# Nanobody designs against an OmpA-like domain-containing protein

The target is an OmpA-like domain-containing protein from Epilithonimonas hispanica.

Target sequence: MEETTCGKPINLKNIHYDLDKYFIREDAKAELNKMVQFMKDNPNVKVELSSHTDSRASDDYNKILSQNRANAAVDYLVSKGIDKARLKPVGYGETQLLNKCSNDVNCNEQQHQINRRTEMKVICP

Starting nanobody (both chains are numbered sequentially): QVQLVESGGGLVQPGRSLRLSCAASGYISSSDVMAWYRQAPGKQRELVASILNGYEAVYADSVKGRFTISRDNGKNTVYLQMNSLKPEDTAVYYCNVFLKGYWGQGTQVTVSS

Co-folded model of the target and the binder:
């Protein structure tokens, strides 16, 4: 378990998305439930949810898709009792790939899946 | 299962406004993202705006500040207010339940001097 000090990532796995989807997969709910418990146990913590796409669409499409991925994750946490004011959803589109799979690089589906994710970061007051 | 009907298109001069409507028949969840797309002649369909109840709307850069998407859940209707129209906004406009494959027939918007 990674340290949960302010400004550092929580030791939670990224949640992932199917291609061209923003809904929360069943496997992602388990990870989001850990975040719910963490935030209930630490009532002064705020969290930024940063959502991303792979590189296989236009910048505008990916911006909108990633923002809706972040919004869906926030909506899930709110449905579990977290105050929406403690959550900041941010979509980055394809601007922060974790690997070399940019538009002109031939990558397989597993390599693209790595980028279709939401990361969760604790925000200090 | 869900049918979407766009209306409000027309021929207008640059700088004018139009308000598009998208009436839905059938159930659309409050958690569904509603979207407007457009397709200009000879171009690929492009996403213009999206809205999720309770969250700020998201826009393509080319329309930000000029277009406003809104949603009236009581009327099961989505709107696109298009201000300061430009010739490059000329396209068929489609509403859609984002990423669920429910498309309308589209409404033509032509911006010409």

All structures here were modeled, and every effect on binding is a prediction drawn from them rather than a measurement.

## 1. Y55R

In the starting nanobody, Y55 of CDR2 lay against target N71, V74, D75 and K84 and hydrogen-bonded to D75, including its backbone. Replacing it with arginine was expected to reduce affinity, and the variant could not be placed reliably on the target. Arginine might have paired with D75, but it probably could not replace the ring's packing, and its charge may have been unwelcome beside K84.

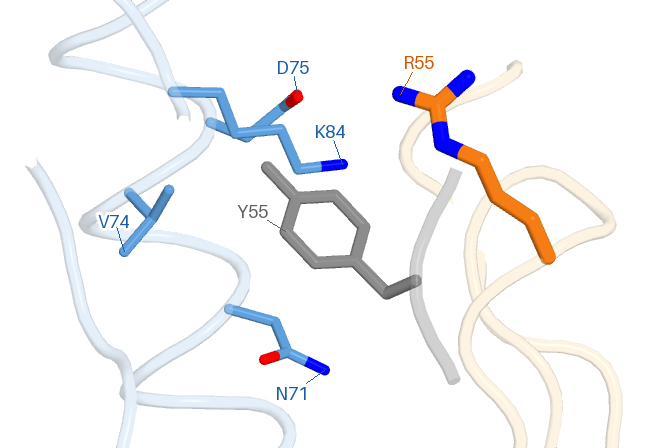
Y55R laid onto the earlier pose, with the old side chain in gray, the new one in orange and target N71, V74, D75 and K84 in blue. Only one of the repeated predictions is pictured each time, with dashes for its possible hydrogen bonds; the text follows the consensus of the predictions, so the two can differ.

## 2. L99R

L99 in CDR3 rested on the target loop formed by D20, K21 and Y22. With arginine there, affinity was expected to fall, and no dependable binding mode emerged. A long, positive side chain may have crowded the loop or been repelled by K21, despite the acidic D20 nearby.

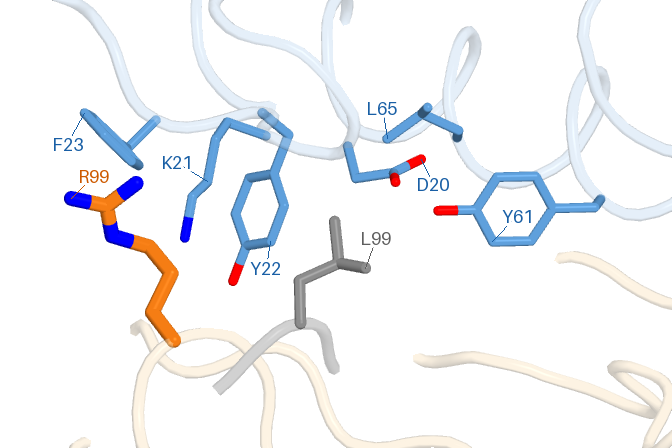
L99R laid onto the earlier pose, near target D20, K21, Y22, Y61 and L65.

## 3. S50N

The hydroxyl of S50 in CDR2 formed a hydrogen bond with N68 on the target helix. The mutation to asparagine was expected to reduce affinity sharply. The modeled complex was too uncertain to interpret, but an amide is longer than a hydroxyl and may not have fitted so close to the helix.

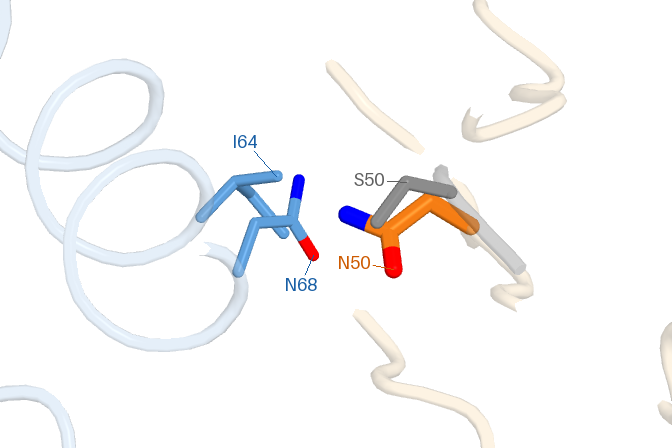
S50N with target I64 and N68.

## 4. Y55N

This design put asparagine in place of the CDR2 tyrosine that covered target N71, V74, D75 and K84. A reduction in affinity was expected, and the nanobody's position was again unresolved. Asparagine can form hydrogen bonds, so the result suggested that polarity without the ring's reach and surface was insufficient.

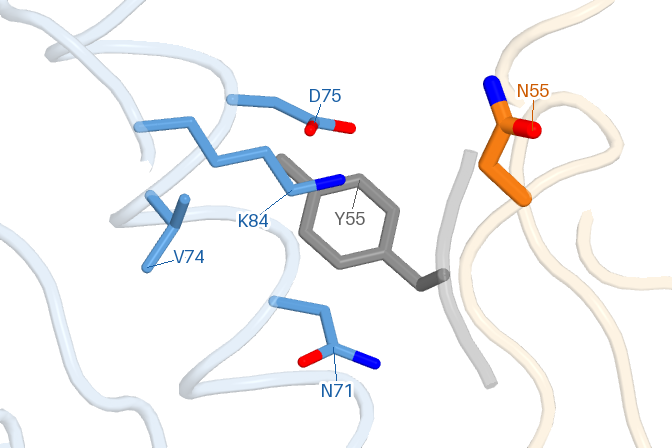
Y55N with target N71, V74, D75 and K84.

## 5. S31L

S31 in CDR1 only grazed target Y22 and D75. Leucine at this position was expected to reduce affinity and gave no trustworthy pose. The serine had little contact to lose, so the cost more likely came from adding nonpolar bulk at a polar edge or from disturbing CDR1.

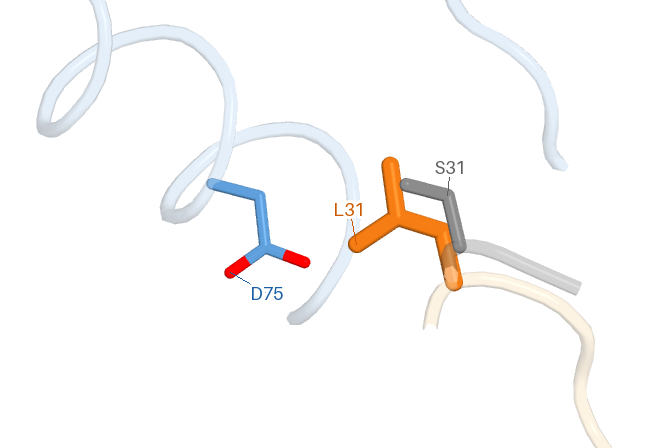
S31L with target D75.

## 6. L99G

Glycine removed the CDR3 side chain that had leaned on target D20, K21 and Y22. Affinity was expected to stay about the same, so the starting nanobody remained the best design so far. G99 gave up the packing but hydrogen-bonded to K21 through its own backbone. Either that bond compensated, or the leucine had contributed little.

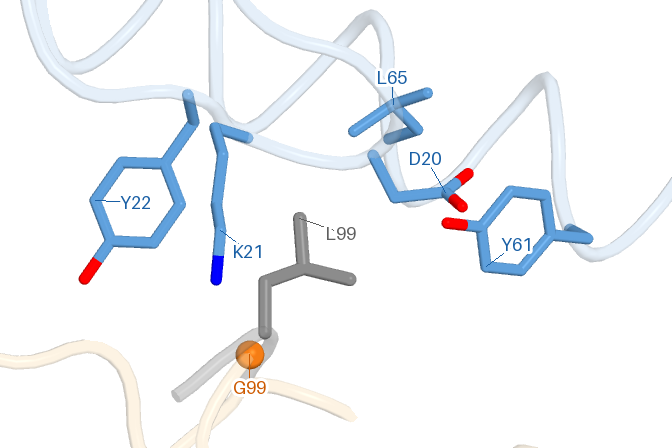
L99G with target D20, K21, Y22, Y61 and L65.

## 7. M34R

M34, at the end of CDR1, had no consistent contact with the target. Changing it to arginine was expected to reduce affinity greatly, and no credible complex was obtained. Interface contacts did not explain this. The position usually points into the core of an antibody domain, where a buried charge could disrupt the fold and the support for CDR1.

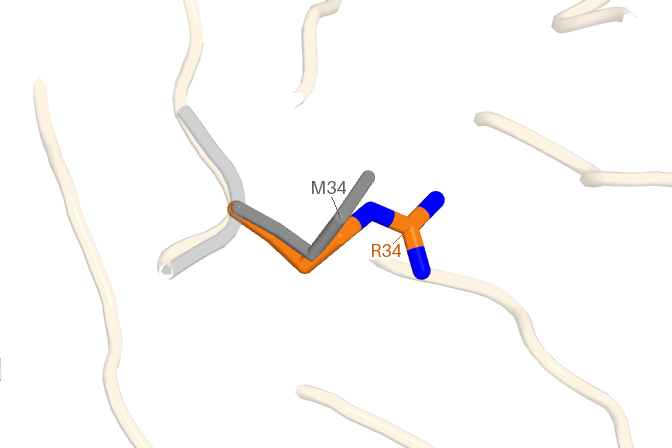
M34R, with no target residue close enough to be shown.

## 8. S50T

Threonine added a methyl group to the CDR2 serine that hydrogen-bonded to target N68. This mutation was expected to enhance affinity and was carried forward in the best design so far. T50 kept the bond to N68 and also packed against target I64, while the nanobody's F98 gained contact with N68. Unlike asparagine, threonine preserved the short hydroxyl, and its methyl probably filled a small space beside I64.

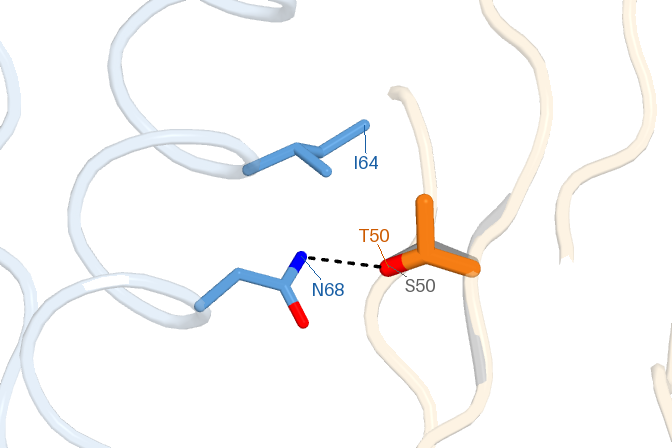
S50T with target I64 and N68.

## 9. L99S

In the S50T design, L99 of CDR3 touched target K21 and Y22. Substituting serine was expected to leave affinity essentially unchanged, and the mutation was not kept. S99 hydrogen-bonded to the backbone of D20, and its own backbone bonded to K21. These polar contacts appeared to roughly balance the lost packing.

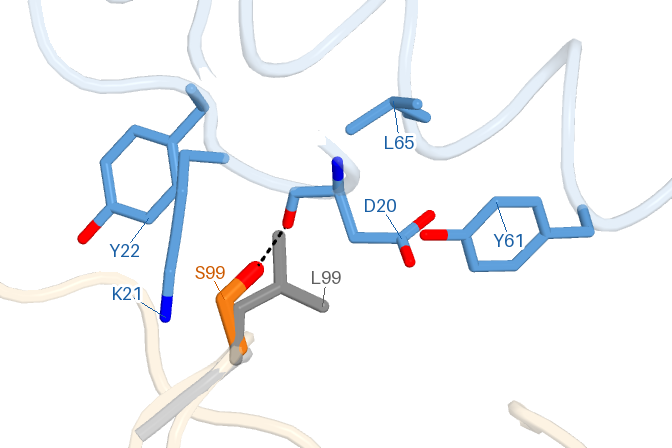
L99S with target D20, K21, Y22, Y61 and L65.

## 10. Y55N

Asparagine was next tried on the S50T background, where Y55 still packed on target N71, V74, D75 and K84 and bonded to D75. The expected reduction in affinity was large, and the binding mode became uncertain. The threonine at position 50 evidently could not offset the loss of the tyrosine.

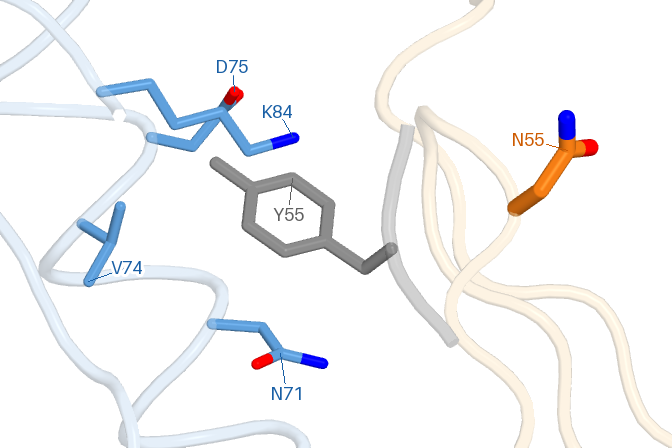
Y55N laid onto the earlier pose, beside target N71, V74, D75 and K84.

## 11. L52F

L52 in CDR2 packed only against target N71. Phenylalanine was expected to enhance affinity, making S50T+L52F the best design so far. F52 retained the N71 contact and extended to A72 and D75. The small side chain of A72 probably left room for a flat ring to cover the next turn of the helix.

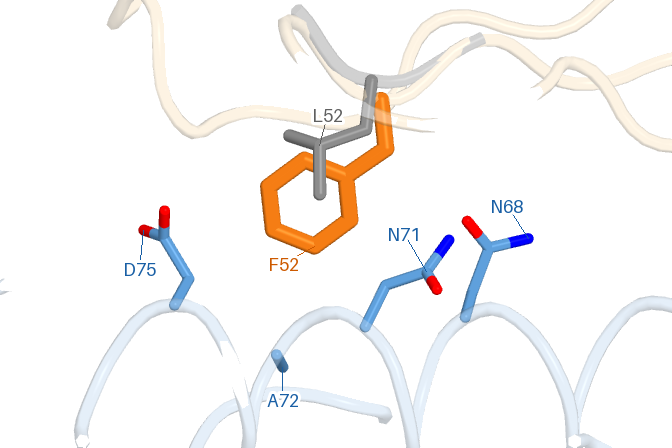
L52F with target N68, N71, A72 and D75.

## 12. L99S

In S50T+L52F, the CDR3 leucine lay against target D20, K21 and Y22. This time serine was expected to enhance affinity, and it joined the best design so far. S99 made the same hydrogen bonds to the D20 backbone and K21 as before, now also packing on K21. Next to it, F98 regained the contact with target Y61 seen in the starting complex.

A small polar residue may have let CDR3 settle closer to the target loop. The contacts did not establish why this helped only once F52 was present, so the benefit should be read as dependent on background.

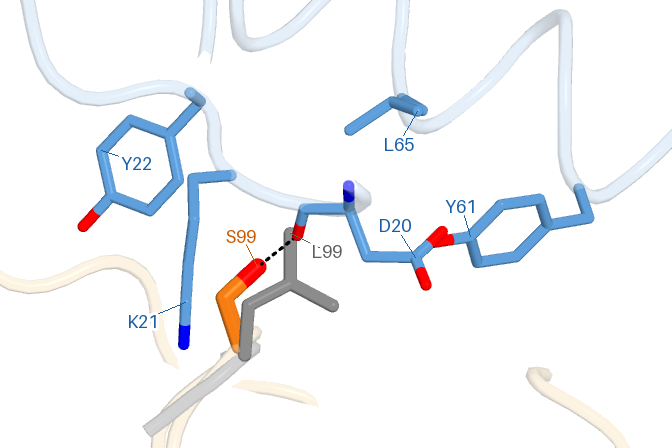
L99S with target D20, K21, Y22, Y61 and L65.

## 13. V33H

V33 in CDR1 packed against target Y22 and N68, and its backbone hydrogen-bonded to Y22. Histidine was expected to cause a steep reduction in affinity, and the model offered no convincing placement. The valine bridged the target's loop and helix, where a larger, more polar ring probably lacked room.

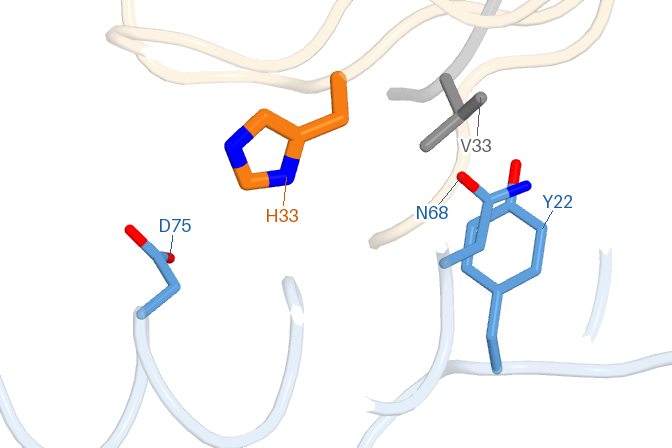
V33H with target Y22, N68 and D75.

## 14. Y55R

In S50T+L52F+L99S, Y55 of CDR2 reached target P89 as well as N71, V74, D75 and K84. Arginine in its place was expected to reduce affinity substantially. Here the pose could be interpreted, and it showed R55 making no sustained contact with the target. The nanobody's G54 lost its backbone hydrogen bond to K84, which instead formed a salt bridge with the nanobody's E56. The tyrosine had apparently held this part of CDR2 in place, and the new ion pair was not enough to compensate.

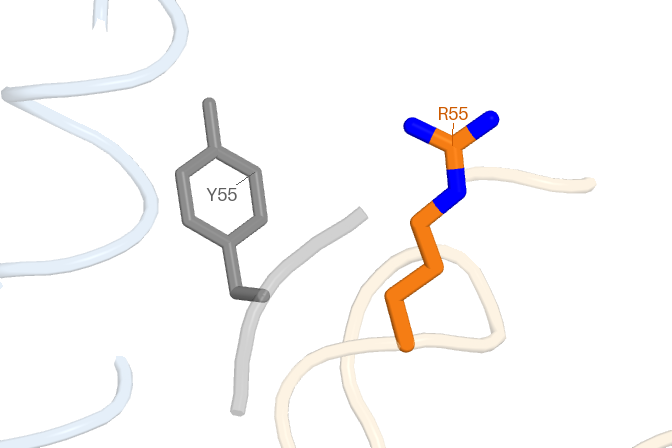
Y55R, with the old binder laid onto the new pose and no target residue near enough to be shown.

## 15. Y55V

Valine offered a small, purely nonpolar replacement for the CDR2 tyrosine and its contacts from target N71 to P89. Affinity was expected to drop steeply. V55 did not stay against the target, and G54 again lost its bond to K84. Elsewhere, the nanobody's S31 backbone bonded to target Y22, N53 bonded to D75 and E56 paired with K84. With charged, polar and small nonpolar replacements all unfavorable, the site seemed to need tyrosine's combination of a broad ring and a hydroxyl.

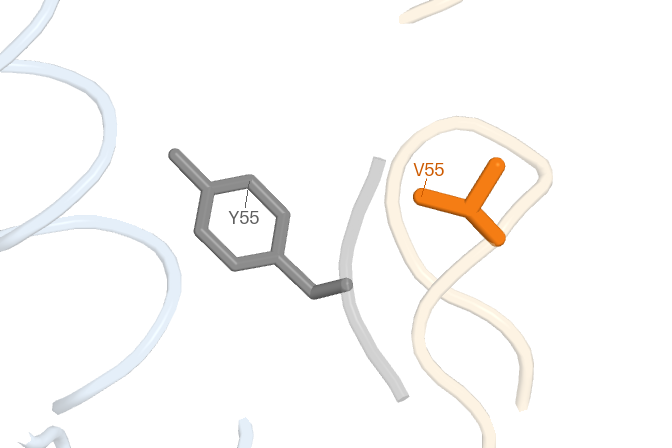
Y55V, with the old binder laid onto the new pose and no target residue within drawing range.

## 16. S31G

In the best design so far, S31 of CDR1 just brushed target Y22. Glycine was expected to have little effect on affinity and was not retained. G31 formed a backbone hydrogen bond to Y22 without a clear net gain. Together with S31L, this suggested that the position tolerated losing its side chain better than gaining a bulky one.

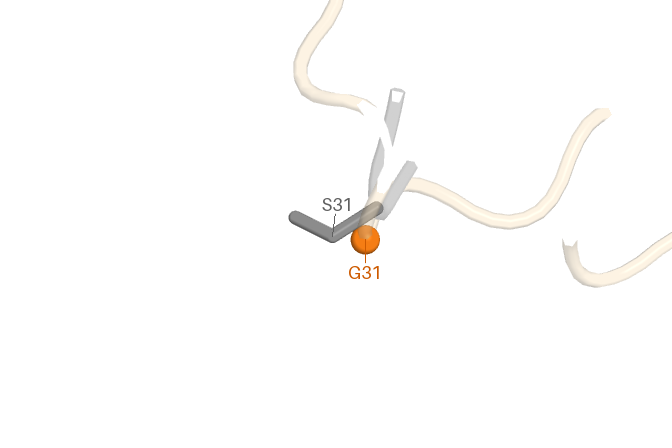
S31G, with no target residue close enough to appear.

## 17. F98W

F98 in CDR3 sat among target Y22, Y61, L65 and N68. The expected affinity with tryptophan was about the same, so phenylalanine stayed. W98 kept Y22, L65 and N68 but exchanged Y61 for I64, and the nanobody's S31 backbone gained a hydrogen bond to Y22. The larger ring seemed to shift the packing without improving it.

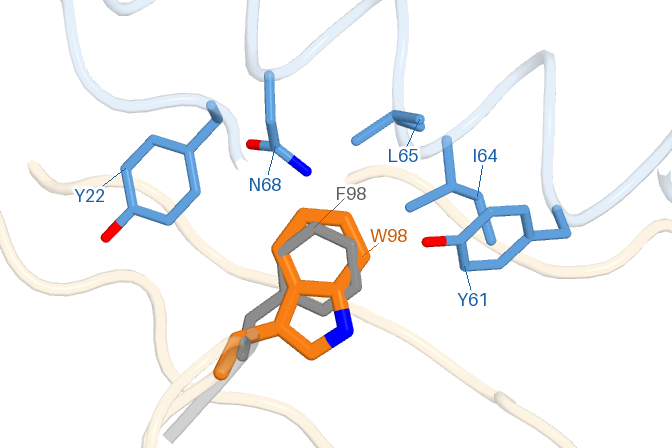
F98W with target Y22, Y61, I64, L65 and N68.

## The best design and what the target favors

The best design overall was S50T+L52F+L99S. It was expected to enhance affinity greatly over the starting nanobody, although confidence in its modeled interface was only moderate.

Final sequence: QVQLVESGGGLVQPGRSLRLSCAASGYISSSDVMAWYRQAPGKQRELVATIFNGYEAVYADSVKGRFTISRDNGKNTVYLQMNSLKPEDTAVYYCNVFSKGYWGQGTQVTVSS

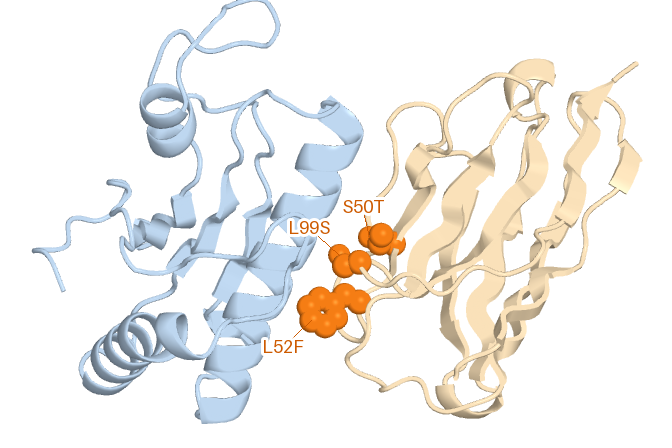
The whole final complex, with the target in pale blue, the nanobody in pale orange and the side chains that differ from the start as orange spheres.

The predictions favored a binder that covered the target helix from D60 to D75 while engaging the D20–Y22 loop. On the helix, they favored tyrosine at nanobody position 55 against V74, D75 and K84, phenylalanine at 52 over N71 and A72, and threonine at 50 to bond with N68 and pack on I64. The nanobody's L47, V58, A60 and D61 also touched the helix but were never varied. Its D61 and K64 lay near like charges, target D60 and K63 respectively, with untested consequences.

Between helix and loop, the predictions favored a compact valine at nanobody position 33 and accepted either phenylalanine or tryptophan at 98. At 99, small residues able to hydrogen-bond to the loop were tolerated, and serine was preferred once T50 and F52 were in place.

They disfavored every tested replacement of Y55, asparagine at 50, histidine at 33, leucine at 31 and arginine at 34 or 99. The predicted gains came from modest changes in fit around the existing contacts, with the tyrosine left intact.